# Mutating a minibinder against a Phenylobacterium regulator of nucleoside diphosphate kinase

Target, the regulator of nucleoside diphosphate kinase (possibly one domain of it): MTTDLPPIYATSEDYERLTALRDKLRPGPGARLLFDELARLQVAAPDVEPFARLGARVRYLNAQNQRIKTARLVMPKEETLHESSVTVTSPMGAALLGLQAGREFAWRDHGGSHRRVTVLEILD

Starting minibinder: HPDYGPYNNTREDLVVYLLYLMKRYEKKYPPDTLKEALKKFRGKSKAELNALINEYEAKIEAQQ

Predicted starting complex, target first:
């Protein structure tokens, strides 16, 4: 099945922060998803509907176990500042980055298993 | 089933997911806000919400 990639967005400020993070990360299998997603980020025009920006709370469905969670998408250094956070450098965080509500994203994890997430709501 | 969604998701989570499925199935109706969806489904139990979810999932699957 051909996979259509959903558009993903960043604010101009987040784009700069994420680009700086990318420059510090070492390439490797564990970072491949994040590098791929960072390469296709678009700086959001003012009229773009809400998306999973840094600091946003995101409600999402994990297709693997049908769990719905709400977590704040954060840079790695911010992980301990919130009770429920997901870092952009984790696979789930990379998958969520920049998605709008109603979008799905699928990827293969390091072990080859198919993963999918659906963004149900952007809460901030 | 401690990790399985139907037993661990909140009512609000289920309403949010149901709204997503309704939008995906109908595609042409105007989006309802979460606030309006919560009002519409206020009297539904988690079991009733899961039944509606299953119904919409089946409808979507049948379109494939």
């Amino acid at each position: 099945m051909t996979t259509d990639l959903p558009p993903i967005y960043a604010t101009s400020e987040d784009y700069e922060r994420l680009t700086a993070l990318r420059d510090k990360l070492r390439p490797g299998p564990g970072a491949r998803l994040l590098f791929d997603e960072l390469a296709r980020l678009q700086v959001a025009a003012p009229d773009v509907e809400p998306f999973a920006r840094l600091g946003a709370r995101v409600r999402y469905l994990n297709a693997q176990n049908q769990r719905i969670k709400t977590a704040r998408l954060v840079m790695p250094k911010e992980e301990t500042l919130h009770e429920s956070s997901v870092t952009v450098t984790s696979p789930m965080g990379a998958a969520l980055l920049g998605l709008q509500a109603g979008r799905e994203f699928a990827w293969r994890d390091h072990g080859g298993s198919h993963r999918r997430v659906t963004v149900l709501e952007i809460l901030d | 089933h401690p990790d399985y969604g139907p037993y661990n998701n909140t009512r609000e989570d289920l309403v949010v997911y149901l709204l997503y499925l309704m939008k995906r199935y109908e595609k042409k109706y105007p989006p309802d806000t979460l606030k309006e969806a919560l009002k519409k489904f206020r009297g539904k139990s988690k079991a009733e919400l899961n039944a509606l979810i299953n119904e919409y999932e089946a409808k979507i699957e049948a379109q494939q």

All structures and binding changes here are computed, not measured, and reflect how a structure prediction model judges each variant's interface.

## Round 1

The starting design is the first parent, meaning the best design so far. How does it respond to R24H in helix 1 and L34F in helix 2?

Prediction: The effect is negative, and the model cannot place the variant with confidence. In the parent, binder Arg24 forms a salt bridge with target Glu104, while Leu34 only grazes the target's Arg59 and Glu121. Histidine is shorter than arginine and mostly uncharged, so it probably cannot keep the bridge, though the bulkier Phe34 may share the blame.

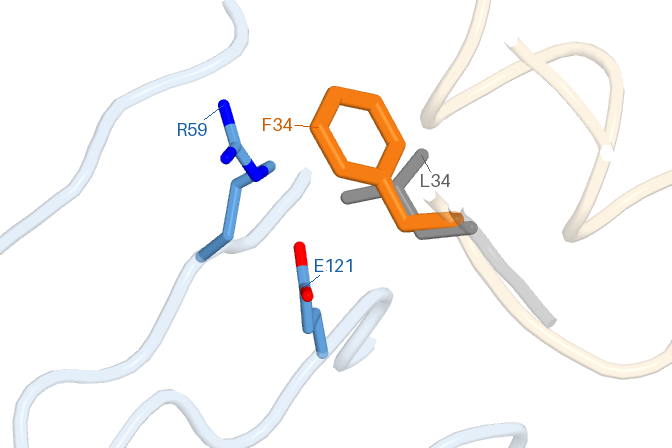
L34F laid onto the parent's pose near target Arg59 and Glu121, with the old side chain gray, the new one orange and target residues blue. Here and below, any dashes link polar atoms that lie close in one sampled model; the text counts only contacts that most of the models share.

## Round 2

What happens with Y4K in the binder's N-terminal loop and Y20A in helix 1?

Prediction: The variant scores below the parent, with no reliable binding mode. Binder Tyr4 merely brushes target Asn65 and Arg67, whereas Tyr20 lies against the target's Gly102, Thr118 and Leu120 and hydrogen-bonds to Glu104. Alanine's methyl group cannot cover that surface, making Y20A the likelier cause, although the mutations are not tested separately.

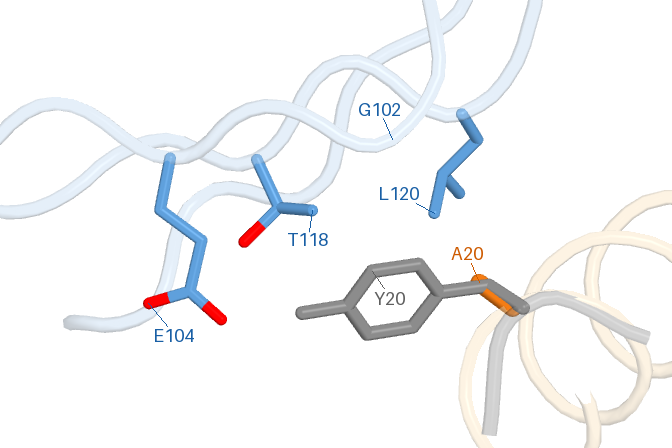
Y20A laid onto the parent's pose, with target Gly102, Glu104, Thr118 and Leu120.

## Round 3

How does Y17F in helix 1 fare together with E57D in helix 3?

Prediction: The pair has a negative effect and leaves the complex uncertain. Binder Tyr17 rests on a hydrophobic patch formed by target Leu61, Ile68 and Leu120, and Glu57 has no consistent contact with the target. Phenylalanine keeps the ring and aspartate keeps the charge, so the contacts do not explain the drop.

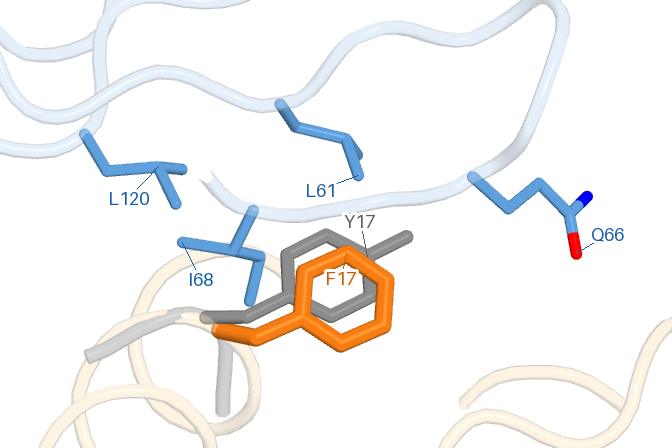
Y17F beside target Leu61, Gln66, Ile68 and Leu120.

## Round 4

What does E57N do in helix 3?

Prediction: It scores above the parent and is carried forward. The mutation replaces a negative charge with a shorter, neutral amide. Neither side chain engages the target consistently, so any benefit is presumably indirect.

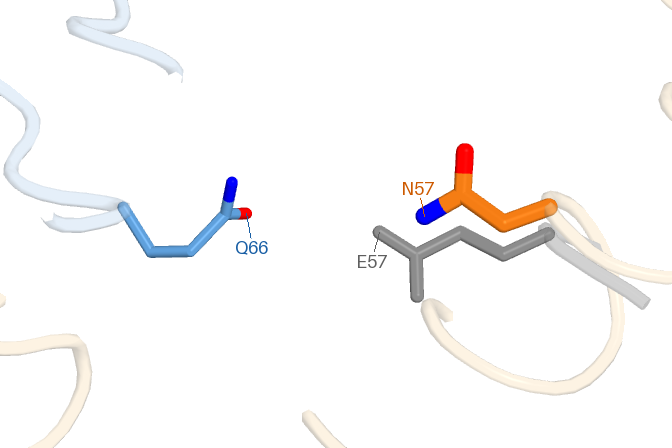
E57N shown with target Gln66.

## Round 5

How does P6Q in the N-terminal loop compare with the parent?

Prediction: The effect is positive, and this variant becomes the parent. Binder Pro6 makes only glancing contact with target Gln66, but Gln6 hydrogen-bonds to the backbone of Asn65, in a target loop. The binder's Pro2 and Tyr4 also settle against target Gln66. Replacing proline adds hydrogen-bond donors and loosens the backbone, which may let the loop fit more closely.

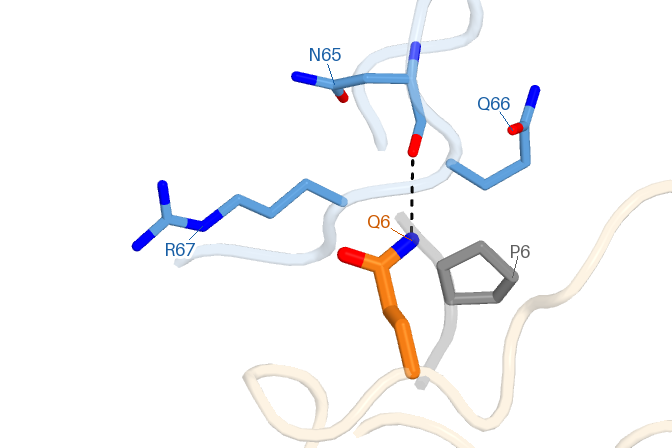
P6Q beside target Asn65, Gln66 and Arg67.

## Round 6

What follows from E12M in helix 1?

Prediction: The variant scores far below the parent, and its placement on the target becomes unreliable. Binder Glu12 forms a salt bridge with Arg59 on a target strand. Methionine has similar reach but no charge, which suggests that the carboxylate is what matters here.

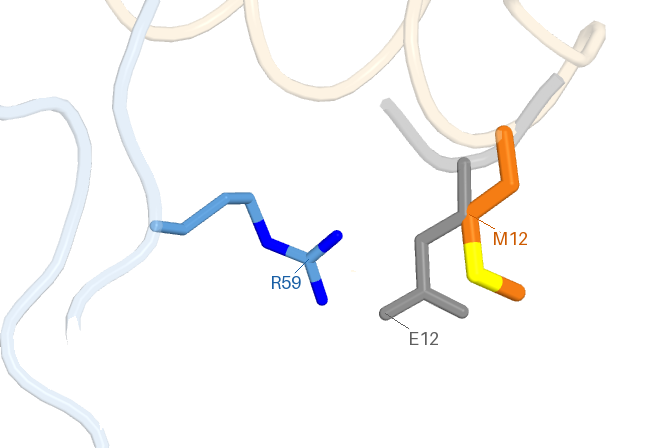
E12M beside target Arg59.

## Round 7

What is the effect of N8L in the N-terminal loop?

Prediction: It is strongly negative. Binder Leu8 leans on target Arg67 just as Asn8 does, but the loop's earlier contacts disappear: Pro2 and Tyr4 leave target Gln66, and Gln6 loses its hydrogen bond to target Asn65. Leucine seems to unsettle the loop in this parent's sequence.

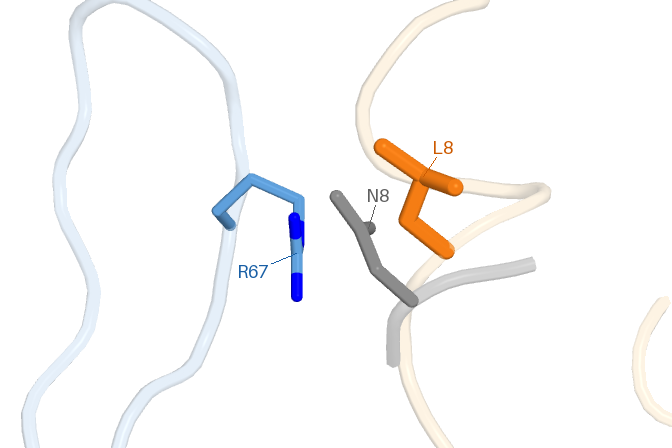
N8L beside target Arg67.

## Round 8

How does Y20F in helix 1 change the design?

Prediction: It scores below the parent. The ring of binder Phe20 still covers target Gly102, Thr118 and Leu120, but without a hydroxyl it cannot hydrogen-bond to Glu104. Binder Arg24 gains a hydrogen bond to the backbone of target Gly102, which apparently does not compensate. Tyrosine seems to suit this spot by serving both the packing surface and the acid beside it.

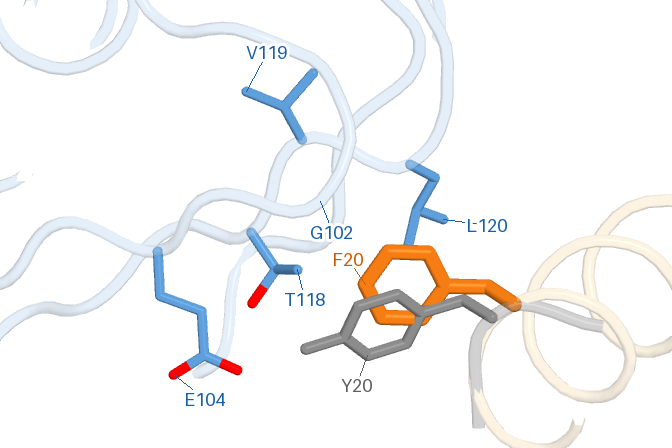
Y20F among target Gly102, Glu104, Thr118 and Leu120.

## Round 9

What happens when helix 1 carries R24K?

Prediction: The effect is about neutral, and the parent keeps Arg24. Binder Lys24 preserves the salt bridge with target Glu104, so either long, positively charged side chain appears to serve.

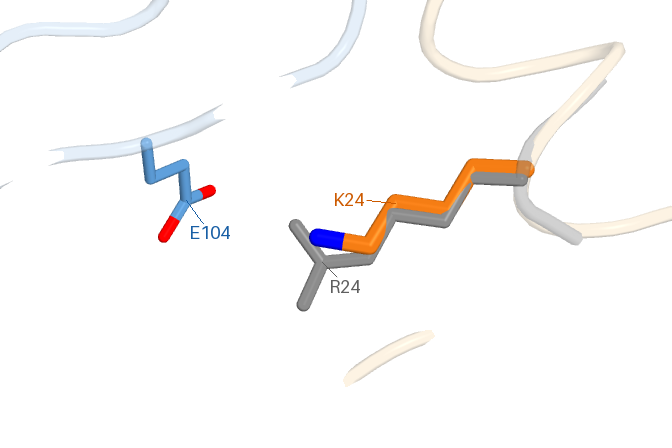
R24K beside target Glu104.

## Round 10

How do D13F and Y17V, a turn apart in helix 1, fare together?

Prediction: They score far below the parent, and no dependable complex emerges. Binder Asp13 pairs with target Arg59 and sits against Ile68, while Tyr17 covers the target's Leu61, Ile68 and Leu120. Phenylalanine removes the charge, and valine is probably too short to span the hydrophobic patch. Either change could account for the fall.

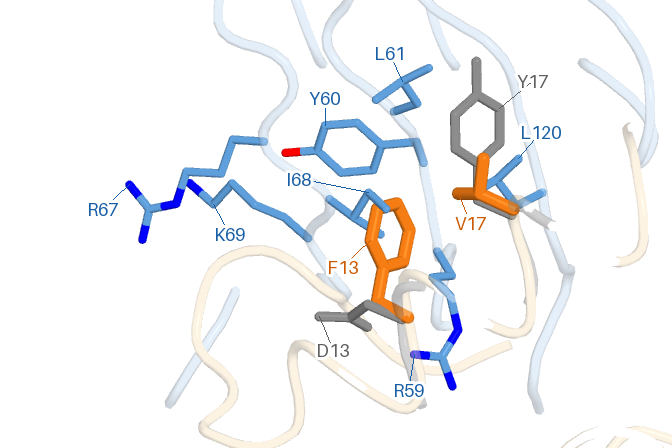
D13F and Y17V laid onto the parent's pose, with target Arg59, Leu61, Ile68 and Leu120.

## Round 11

What does N9D do in the N-terminal loop?

Prediction: The effect is large and negative, with the binding mode left in doubt. Binder Asn9 hydrogen-bonds to the backbone of target Gln66 and Ile68 and lies against Arg67 and Ile68. Aspartate has nearly the same shape but lacks the amide donor, so it may press a charge against backbone carbonyls it cannot satisfy.

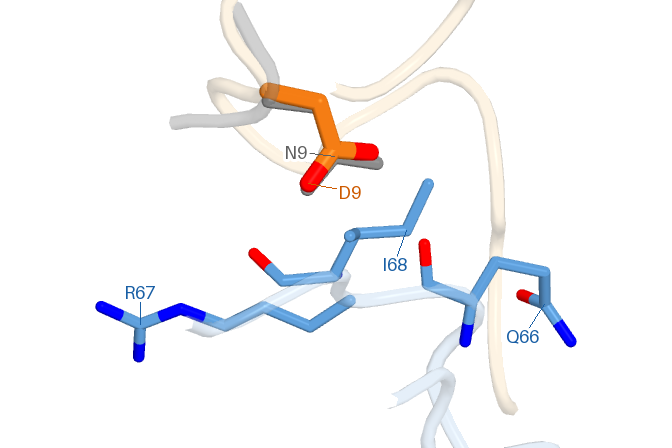
N9D laid onto the parent's pose, with target Gln66, Arg67 and Ile68.

## Round 12

How does the N-terminal loop respond to Y7I with N8L?

Prediction: The variant falls far below the parent and cannot be positioned reliably. In the parent, binder Tyr7 has no lasting target contact and Asn8 rests on target Arg67. N8L alone is already strongly negative in round 7, so Ile7 evidently fails to rescue it, and its own effect is unclear.

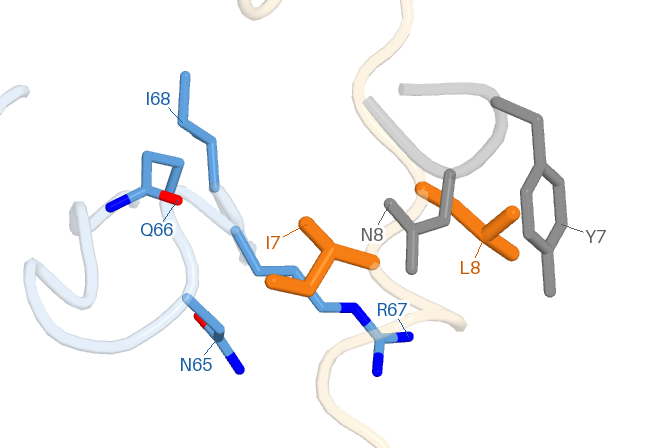
Y7I and N8L laid onto the parent's pose, with target Asn65, Gln66, Arg67 and Ile68.

## Round 13

What results from D13S in helix 1?

Prediction: A strongly negative effect follows, with no confidently modelled complex. Serine cannot reproduce binder Asp13's salt bridge with target Arg59 and offers less surface to Ile68. Taken with round 6, this suggests that Arg59 wants both of the binder's acids, Glu12 and Asp13.

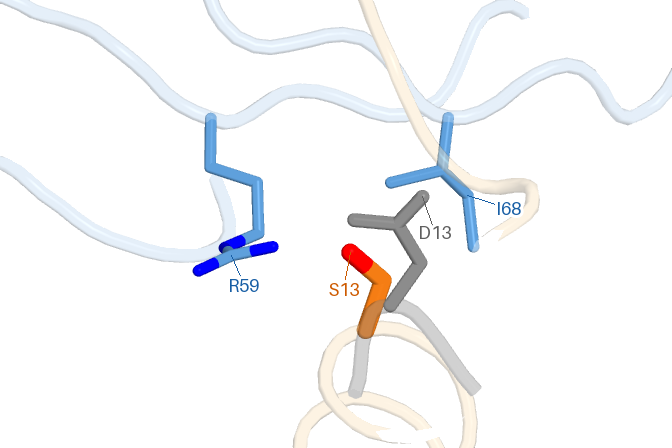
D13S laid onto the parent's pose, with target Arg59 and Ile68.

## Round 14

How does N9F in the loop combine with R24K in helix 1?

Prediction: The combination scores far below the parent, and its docking is uncertain. R24K alone is neutral and keeps the bridge to target Glu104, which points to N9F. A phenyl ring cannot make binder Asn9's hydrogen bonds to target Gln66 and Ile68, and it probably crowds that strand.

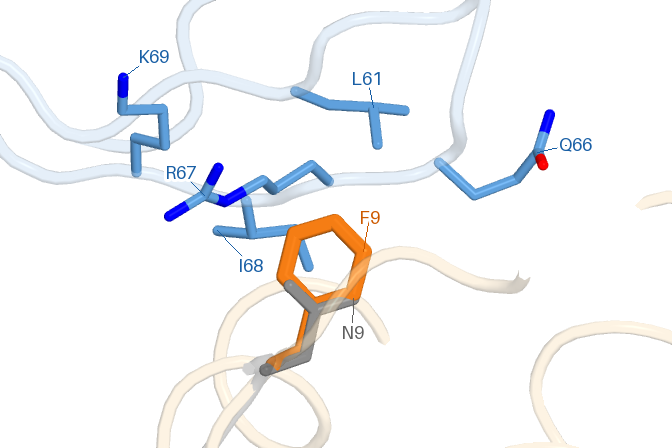
N9F laid onto the parent's pose, with target Gln66, Arg67 and Ile68.

## Round 15

What is the effect of L14N in helix 1?

Prediction: It is negative. Binder Leu14 only skims target Ile68, and Asn14 makes no regular contact. Farther away, binder Pro2 leaves target Gln66, and Gln6 loses its bond to target Asn65. Leucine may help support the helix and the preceding loop, a role that suits polar asparagine poorly.

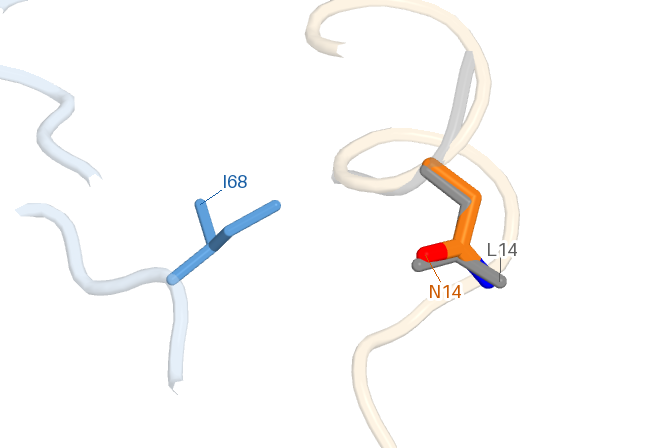
L14N near target Ile68.

## Round 16

What happens with N8L and N9G in the N-terminal loop?

Prediction: The pair scores above the parent and replaces it. Binder Gly9 gives up Asn9's hydrogen bonds and only brushes target Ile68. Instead, Leu8 forms backbone-to-backbone hydrogen bonds with target Gln66 and Ile68, much like a neighbouring β-strand, while still resting on Arg67.

The rest of the loop rearranges too. Binder Tyr7 now lies against target Leu61 and Gln66, Gln6 trades its bond to Asn65 for a backbone hydrogen bond with Gln66, and Pro2 and Tyr4 release Gln66. Because N8L alone is strongly negative, small, flexible glycine probably permits this arrangement. N9G is not tested alone, so the gain belongs to the pair.

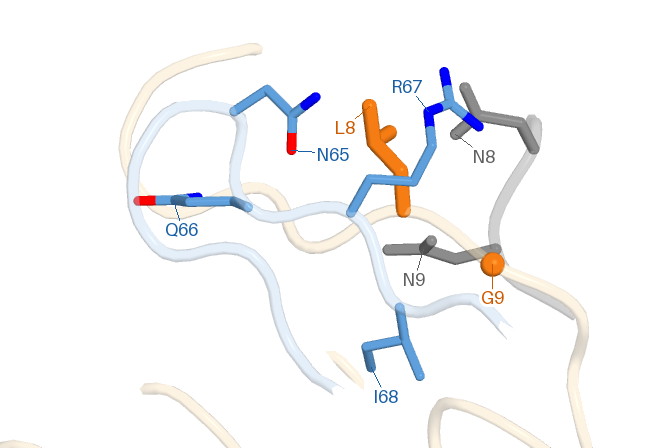
N8L and N9G, with the old binder laid onto the new pose beside target Asn65, Gln66, Arg67 and Ile68.

## Round 17

How do Y7A and G9M affect the same loop?

Prediction: Their effect is strongly negative, and the model finds no convincing placement. Alanine removes the ring that binder Tyr7 sets against target Leu61 and Gln66. Methionine adds bulk near target Ile68 and restricts the backbone more than Gly9 does. Either could undo the loop's fit.

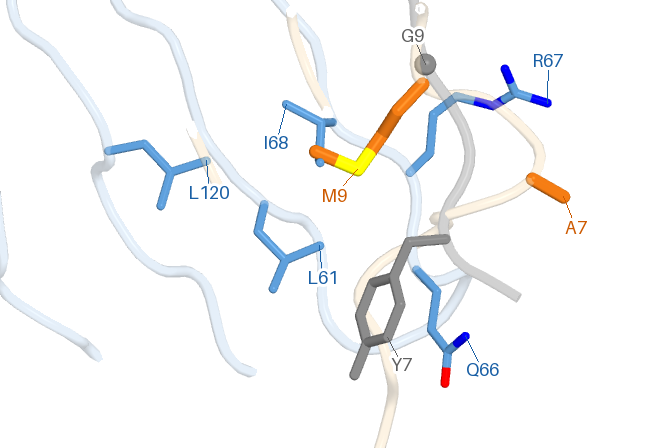
Y7A and G9M laid onto the parent's pose, with target Leu61, Gln66, Arg67 and Ile68.

## Round 18

How does L8D in the loop fare with K35E in helix 2?

Prediction: The variant scores below the parent. Binder Asp8 keeps the backbone bonds to target Gln66 and Ile68 and the packing on Arg67, and it adds a salt bridge with that arginine. Position 35 has no stable target contact before or after. The contacts do not account for the decline, which could come from either mutation.

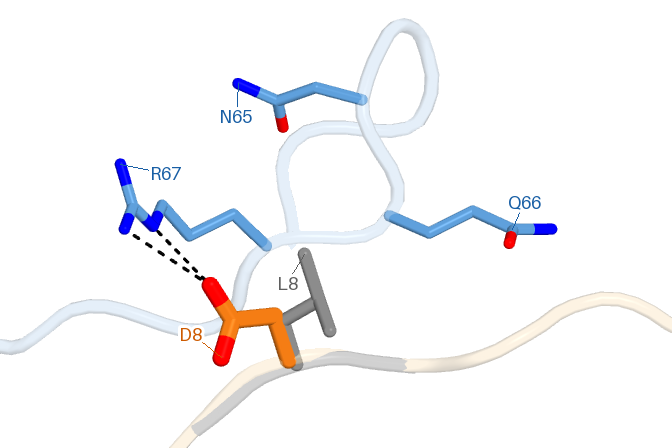
L8D beside target Asn65, Gln66 and Arg67.

## Round 19

What does L34N do in helix 2?

Prediction: It scores about level with the parent, which keeps Leu34. Binder Asn34 turns a glancing contact with target Glu121 into a hydrogen bond. A bond at the edge of the interface may gain little, since water competes for the same groups.

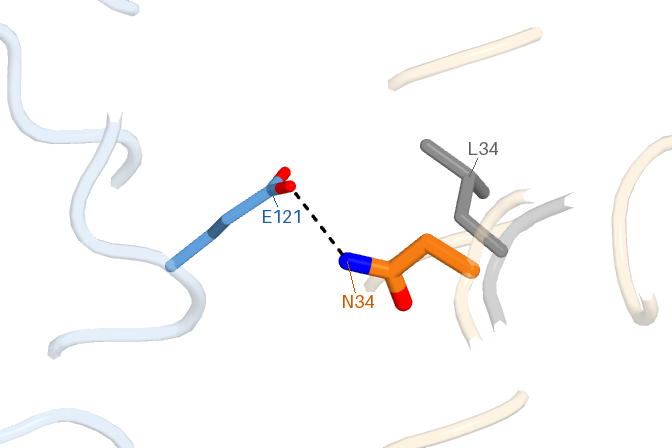
L34N beside target Glu121.

## What the target wants from a binder

The best design comes from round 16 and carries P6Q, N8L, N9G and E57N. It scores far above the starting design, and its predicted interface is confident.

Final sequence: HPDYGQYLGTREDLVVYLLYLMKRYEKKYPPDTLKEALKKFRGKSKAELNALINEYNAKIEAQQ

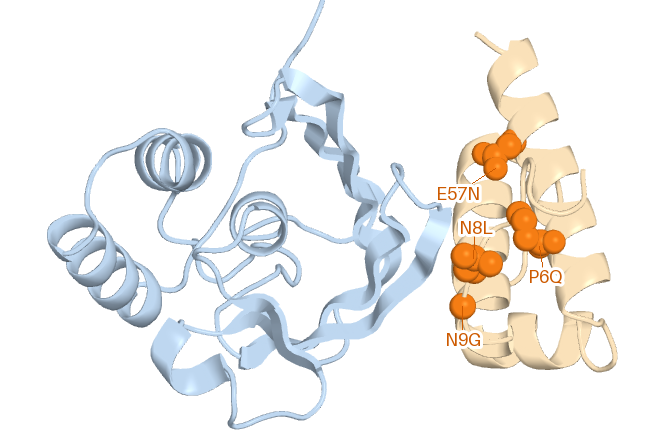
The whole final complex, with the target pale blue, the binder pale orange and the side chains that differ from the start as orange spheres.

The predictions favor a helix that matches the charges and hydrophobic surface of the target's strands. Binder positions 12 and 13 need acids facing target Arg59, and position 24 takes arginine or lysine opposite Glu104. Between them, binder Val16 rests on target Arg59 and Leu120, and Tyr17 covers Leu61, Ile68 and Leu120. Position 20 prefers tyrosine, with its ring on target Gly102, Thr118 and Leu120 and its hydroxyl reaching Glu104.

They also favor a loop that pairs with the backbone of target Gln66 and Ile68. In the best arrangement, binder Gln6 bonds to Gln66, Tyr7 packs against Leu61 and Gln66, and Leu8 supplies the backbone pairing with Gly9 next to it. Asn57 is favored as well, for no reason visible at the interface.

The predictions argue against neutralizing either acid, removing the Tyr20 hydroxyl, making position 14 asparagine, placing aspartate or a bulky residue at position 9, or using Leu8 while Asn9 remains. Variants that shrink the tyrosines at 7, 17 or 20 also score lower, though each carries a second mutation. An added salt bridge or peripheral hydrogen bond does not guarantee better predicted binding.